A nanobody against an integron-associated effector binding protein

The surface this nanobody covers is a helical stretch of the target and its neighbouring loops, where aromatic and aliphatic side chains lie among charged ones. The target is an integron-associated effector binding protein domain-containing protein from candidate phyla bacteria.

Target sequence: MKNIISGLFVRTTNENNKASEDLGNLWGEFIQKDLKSEFGENIVSPLVYVVYTNYENDFKKGDYDVYLGFKVKEKTSDFPSIFVEEEKFQIFEFDYNSVEDIAEAWKKIWAMTDLPRKYSFDLEEYDFENKKFKIYISLK

Starting nanobody: QVQLVESGGGLVQAGGSLRLSCAASGFTGAYIGAAWYRQAPGKEREWVAAISYVFGSTKYADSVKGRFTISRDNAKNTVYLQMNSLKPEDTAVYYCYVLGADEYWGQGTQVTVSA

Folding the sequences together gives this model.
């Protein structure tokens, strides 16, 4: 089953808190560009996705790619798109009340020393209507 | 039902200041962010400023950087646009935009800057 995420793109790193600035800018751009209107009927669900992929290394070191957008029926030529391949994922579910919940969720995941992370694709899936999000972690 | 109530527009002389407000109510989910747009007579609507609620980041159009500040009061679900050092070219109808599970637009408030 194909999963295409289309939207905005940045390449960043967790080193020196660079990702905090770059992701903030990415989300600001997401608000600015009104992607729901751009994609229209091409959007398959109202959920918002962040895709982390093309890691140089792991969560501590190296660059990685970030896509922020919607799941779409077809790739669009005007916007970055990523095809998320079928993976073995561990799925974590959280309530969303504020940005601190996102940071706390990742702290919990990073503390799981027994989690055999593949670093192929990792996803955040936001259901803002119901104030929930999921984190999908690819496993070896 | 979602309602956006804009206020704070008016007539001001060049060099003056105005503060626009956009109060949002009736949402059942979380807001993702908000923005201000403006439309001058005979021109297309243009983006002015945006704020992301996910990371609290702000962005500004080049024409307003350093003069305008977008901000949020989470407790009141209200977004503000502080407009300082106003110029005649800032004259426009200003629209509030709010993104949540869907997108919502205000009706607009007129800002007129006289020479």

Numbering runs sequentially along each chain, with no antibody scheme. All structures and outcomes here are computed predictions, not measurements. Each step mutates the binder in the best design so far and is compared with that design.

If L99F + A101S were the only difference from the starting design, would predicted binding stay the same? No, it would decrease, so the starting design is kept. In CDR3, L99 rests against the target's F30 and I31, while A101 touches target E129 and hydrogen bonds through its backbone to target K36. The variant cannot be placed reliably on the target. A rigid ring may fit poorly where leucine sat, but the two mutations cannot be separated.

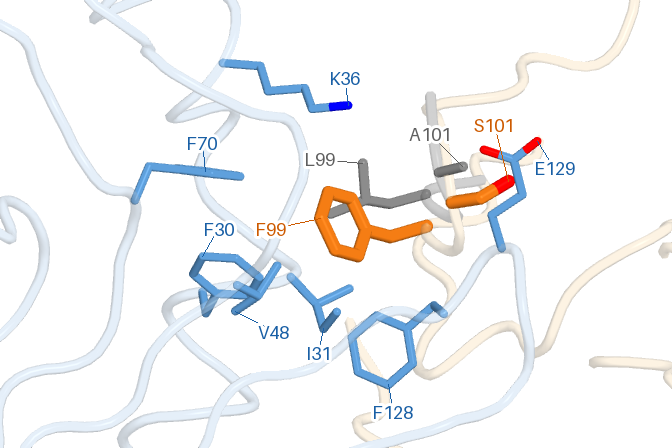
L99F + A101S near target F30, I31, K36 and E129, with old side chains gray, new ones orange and target residues blue. Dashes in these pictures mark polar contacts in a single prediction; only those that persist from model to model count as bonds in the text.

Would you expect I51L + E103S to loosen the binder's hold? No, the predicted hold tightens greatly, and this becomes the best design so far. Position 51 in CDR2 only grazes target I31 with either side chain. In CDR3, E103 puts a negative charge near the target's D34, whereas the neutral serine lightly brushes D34, K36 and S37. Relief of that repulsion is the likeliest explanation, though it is not tested alone.

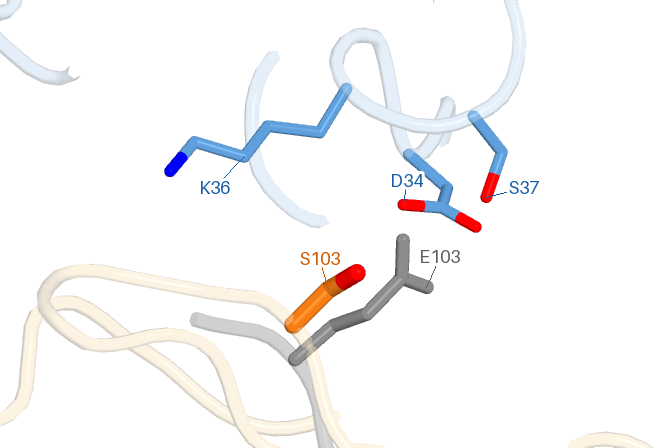
E103S beside target D34, K36 and S37.

Is the L51K + S52K variant going to bind worse? Yes, it is predicted to be far worse, and it is dropped. These CDR2 positions lie by hydrophobic target residues, with L51 skimming I31 and S52 against W27. No dependable bound structure emerges for the variant. Long, positively charged side chains may be hard to accommodate here.

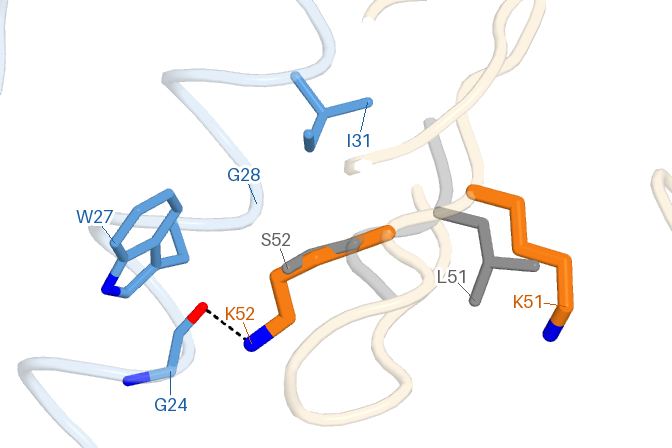
L51K + S52K near target G24, W27, G28 and I31.

With I32R + A35V as the only difference, would predicted binding stay the same? Yes, roughly, so the pair is not adopted. In CDR1, arginine keeps the contacts I32 makes with target I31 and F128, presumably through its hydrocarbon stem, but loses W27. V35 meets target I31 more fully than alanine does. Gains and losses elsewhere, including a lost hydrogen bond from framework Y37 to the backbone of target Q32, appear to balance.

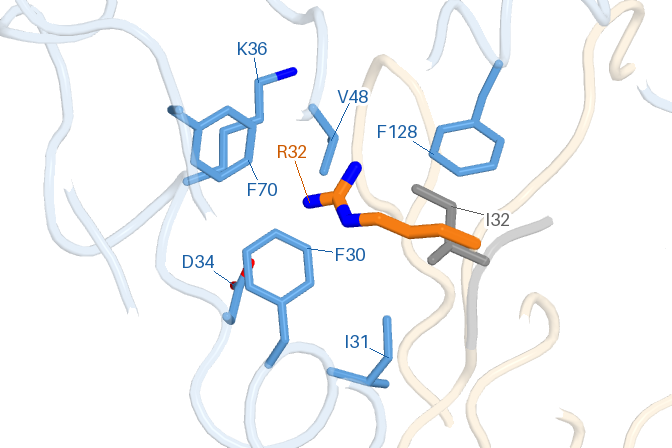
I32R among target F30, I31, D34 and F128.

Would you expect S57Y + D102W to loosen the hold? Yes, the modelled hold loosens, and the pair is set aside. In CDR2, tyrosine still lies against target G24 but lacks the hydrogen bond S57 makes to its backbone. In CDR3, tryptophan gives up the salt bridge between D102 and target K36 for a glancing touch. Binder S103 gains a hydrogen bond to target D34, which apparently does not offset these polar losses.

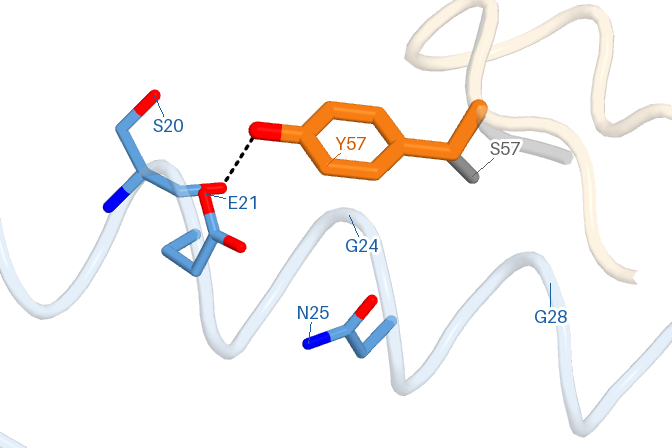
S57Y near target E21, G24 and N25.

Is the G33N + Y97T variant going to bind worse? Yes, far worse in the prediction, so it is discarded. G33 in CDR1 sits just within reach of target I31, and Y97 in CDR3 leans on target D34 and hydrogen bonds to it. The variant's position on the target is uncertain. Threonine may be too short to replace tyrosine, or asparagine may crowd a place that suits glycine.

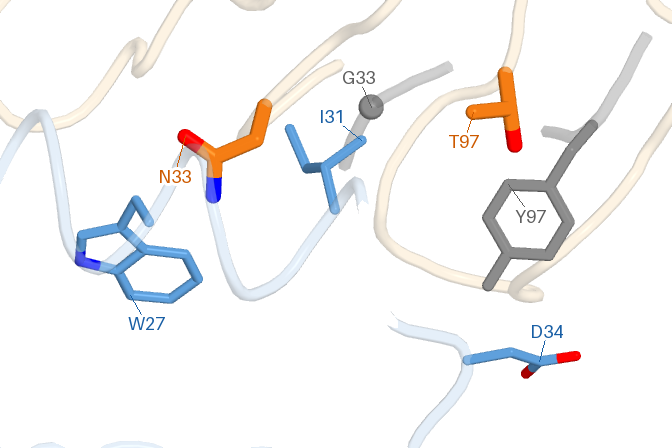
G33N + Y97T near target W27, I31 and D34.

If L51F + Y97R were the only difference, would computed binding stay the same? Yes, about the same, and the best design so far stands. Phenylalanine at 51 has as little contact with target I31 as leucine does. R97 exchanges tyrosine's contacts with target D34 for hydrogen bonds to the backbone of target I31 and K33. This suggests that another long hydrogen bond donor can serve at 97.

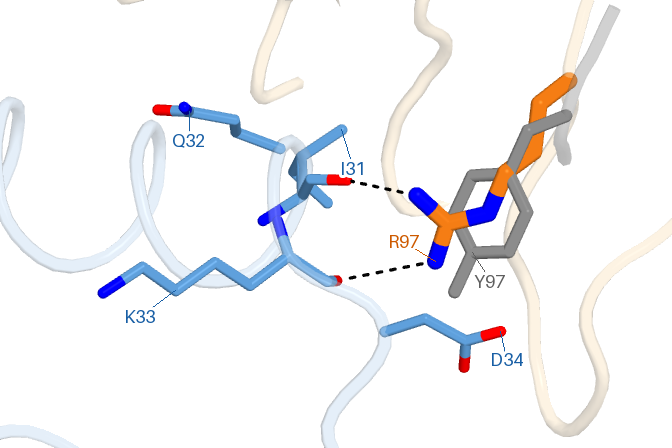
Y97R beside target I31, Q32, K33 and D34.

Would you expect G29R + I32R to loosen the hold? Yes, the predicted hold loosens sharply, and neither mutation is kept. In CDR1, G29 lies at the fringe of target F128, E129 and K131, and I32 sits against W27, I31 and F128. The variant has no trustworthy placement. Since I32R is tolerated alongside A35V, suspicion falls on G29R or on having two arginines so close together.

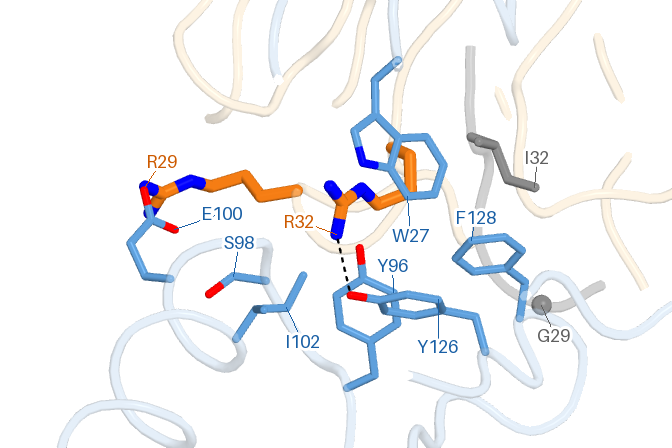
G29R + I32R near target W27, Y96, Y126 and F128.

Is the V54I + L99Y variant going to bind worse? Yes, it is computed to be worse, and it is left behind. In CDR2, isoleucine extends valine's contact with target W27 to I102 and F128. Y99 touches target F30 and I31, just as leucine does. The contacts do not explain the decline, although this is another setback involving an aromatic ring at 99.

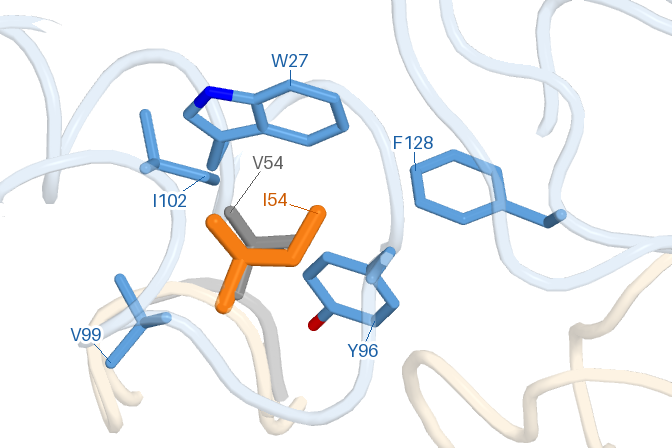
V54I among target W27, V99, I102 and F128.

With V54I + F55G as the only difference, would predicted binding stay the same? Yes, approximately, so nothing is carried forward. I54 reaches target W27, V99, I102 and F128. Next to it, glycine gives up the contacts of F55 with target L23, G24 and W27, leaving only a faint one with G24. Gain and loss may cancel, or both may be small. Finding V54I tolerable here points tentatively to L99Y as the previous step's problem.

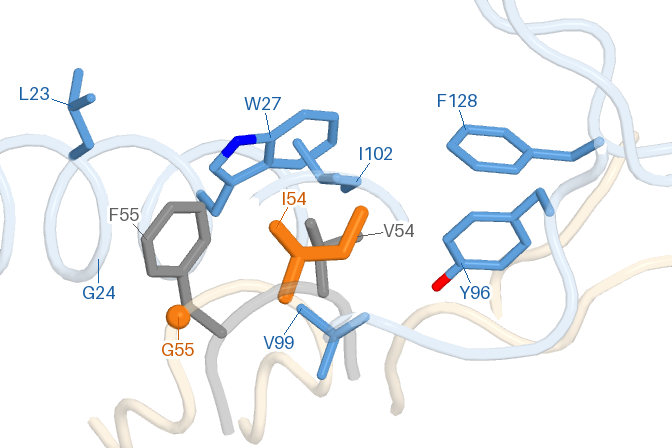
V54I + F55G near target L23, G24, W27, V99, I102 and F128.

Would you expect A34E + K59Y to loosen the hold? Yes, the modelled hold is much looser, and the pair is dropped. A34 in CDR1 grazes target I31, while glutamate finds no lasting partner. In CDR2, K59 lies along target G28 and E29; tyrosine touches G24 and G28 and hydrogen bonds to the G24 backbone. Meanwhile binder A50 loses target I31 and Q32, and binder S52 loses W27. The larger side chains may be displacing CDR2 from the helix.

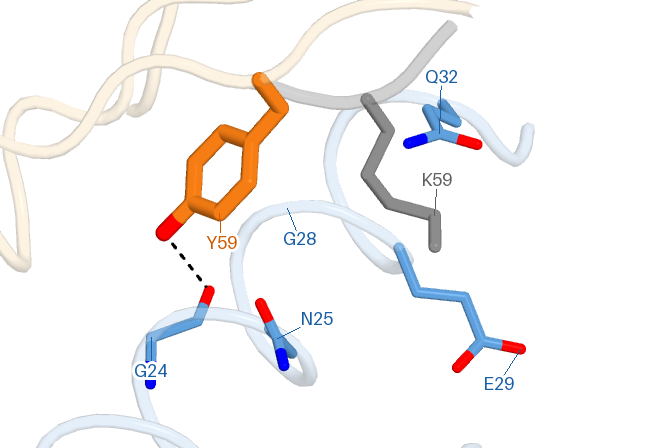
K59Y near target G24, N25, G28 and E29.

Is the A35G + F55G variant going to bind worse? No, it is predicted to bind about equally, and the best design so far is unchanged. G35 loses alanine's marginal contact with target I31, and G55 only skims G24 and W27. Binder V54 gains target F128, Y97 shifts its hydrogen bond from target D34 to the I31 backbone, and Y37 loses its bond to Q32. With F55G tolerated in both pairings, the ring at 55 looks dispensable.

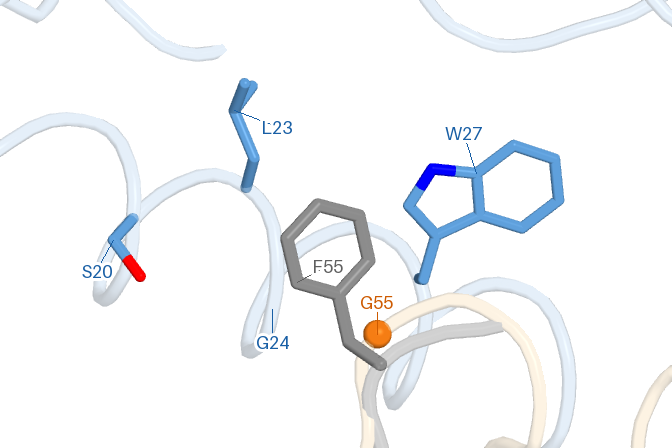
F55G near target L23, G24 and W27.

If A50L + F55E were the only difference, would predicted binding stay the same? No, it would increase, and both mutations are carried forward. In CDR2, L50 touches target G28 and Q32, where alanine touches I31 and Q32. E55 keeps target G24 and W27 but loses L23. Binder Y53 gains a backbone hydrogen bond to target Y96, V54 reaches F128, and K59 meets N25. Binder S52 loses W27, and the hydrogen bonds from Y37 and S57 disappear. The benefit may come from CDR2 settling differently as a whole.

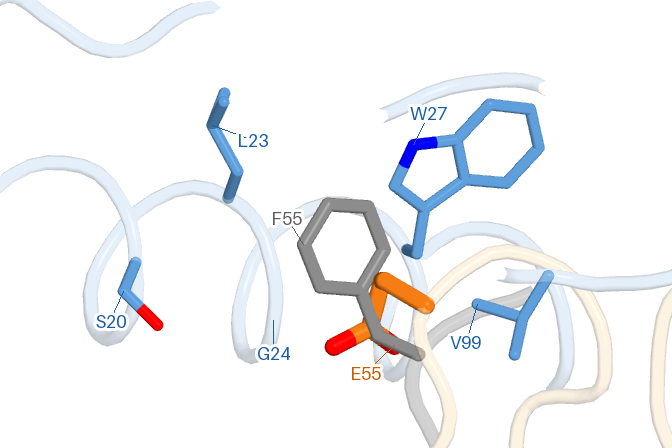
F55E near target L23, G24, W27 and V99.

Would you expect Y31F + A101V to loosen the hold? No, the computed hold tightens, making this the best design so far. Position 31 in CDR1 has only slight contact with target Y96 either way. V101 retains the backbone hydrogen bond to target K36 and the contact with E129. The visible changes lie elsewhere: binder L50 gains target I31, S103 hydrogen bonds to D34, and E55 loses G24. A subtly better fit is plausible, but neither mutation can be credited alone.

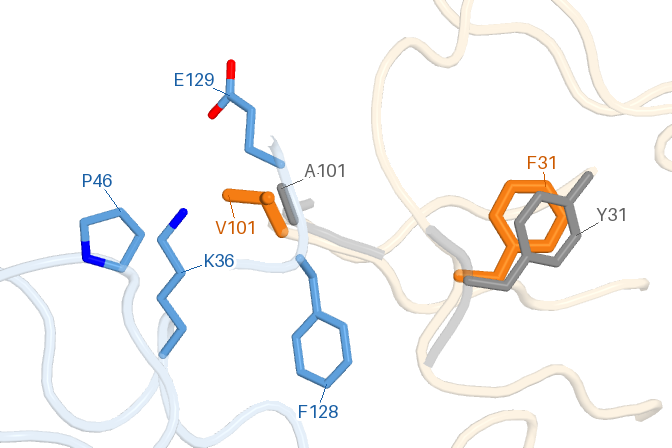
Y31F + A101V, with target K36, P46, F128 and E129.

Is the A30V + V54L variant going to bind worse? Yes, far worse by prediction, so it is not kept. In CDR1, V30 preserves alanine's contacts with target Y96 and F128, including the backbone-to-backbone hydrogen bond with F128, and adds K131. L54 adds target Y96 to W27 and F128, and binder I32 gains I31. These added contacts do not account for the loss, though extra bulk around the target's aromatic rings could strain the fit.

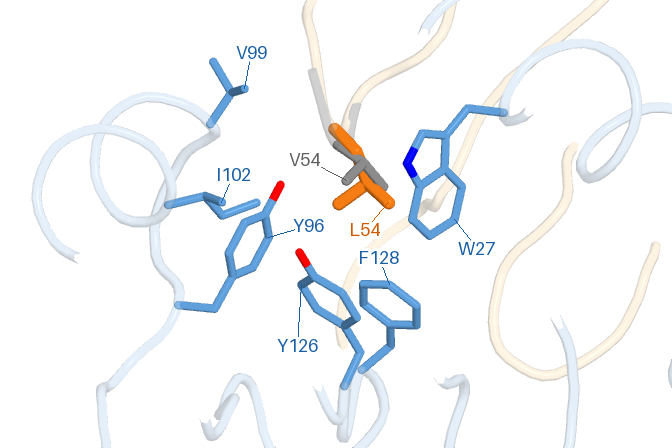
V54L among target W27, Y96, I102 and F128.

With L50T + Y97A as the only difference, would predicted binding stay the same? No, it would fall steeply, and the pair is discarded. T50 keeps target I31, loses G28 and gains a hydrogen bond to Q32. Y97, which by now rests on target I31 and hydrogen bonds to its backbone, becomes an alanine with no stable contact. Lost reach at 97 would fit both the earlier setback with threonine and the tolerance of arginine, although L50T may contribute.

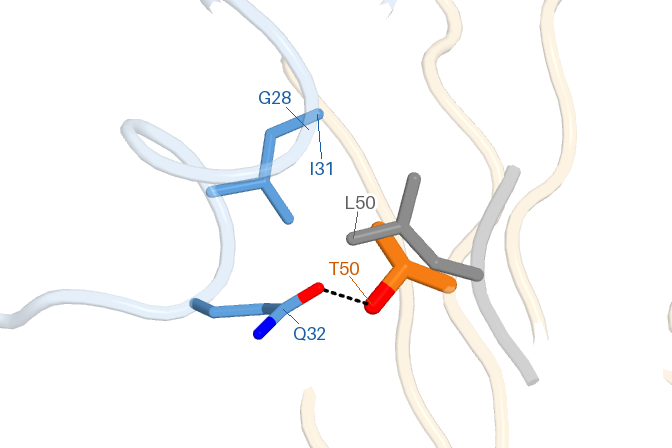
L50T beside target G28, I31 and Q32.

The best design overall carries Y31F + A50L + I51L + F55E + A101V + E103S. It is predicted to bind far better than the starting nanobody, and its interface is modelled with confidence.

Final sequence: QVQLVESGGGLVQAGGSLRLSCAASGFTGAFIGAAWYRQAPGKEREWVALLSYVEGSTKYADSVKGRFTISRDNAKNTVYLQMNSLKPEDTAVYYCYVLGVDSYWGQGTQVTVSA

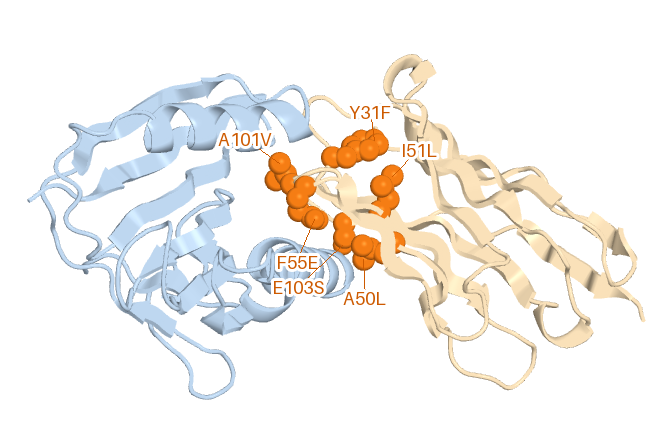
The whole final complex, with the target pale blue, the binder pale orange and the side chains that differ from the start as orange spheres.

The predictions favor a binder that covers the target's W27, F30, I31, Y96 and F128 with modestly sized hydrophobic side chains. On the binder, that means alanine at 30, isoleucine at 32 (arginine can be tolerated), leucine at 50 and 99, and valine or possibly isoleucine at 54. Framework W47 rests against target Q32, while position 55 does not appear to need a ring.

Around this core, they favor a long hydrogen bond donor such as tyrosine or arginine at binder position 97, and a small neutral residue at 103 facing target D34. They also favor keeping binder D102 paired with target K36, K59 bonded to target N25, and the backbone hydrogen bonds from binder positions 30, 53 and 101.

Because the mutations come in pairs, the cautions are inferences. The predictions disfavor negative charge at 103, short side chains at 97, aromatic rings at 99, lysines at 51 and 52 together, and added bulk at 30 and 54 together. Variants that enlarge G29, G33 or A34 also fare poorly, and extra contacts alone do not ensure stronger predicted binding.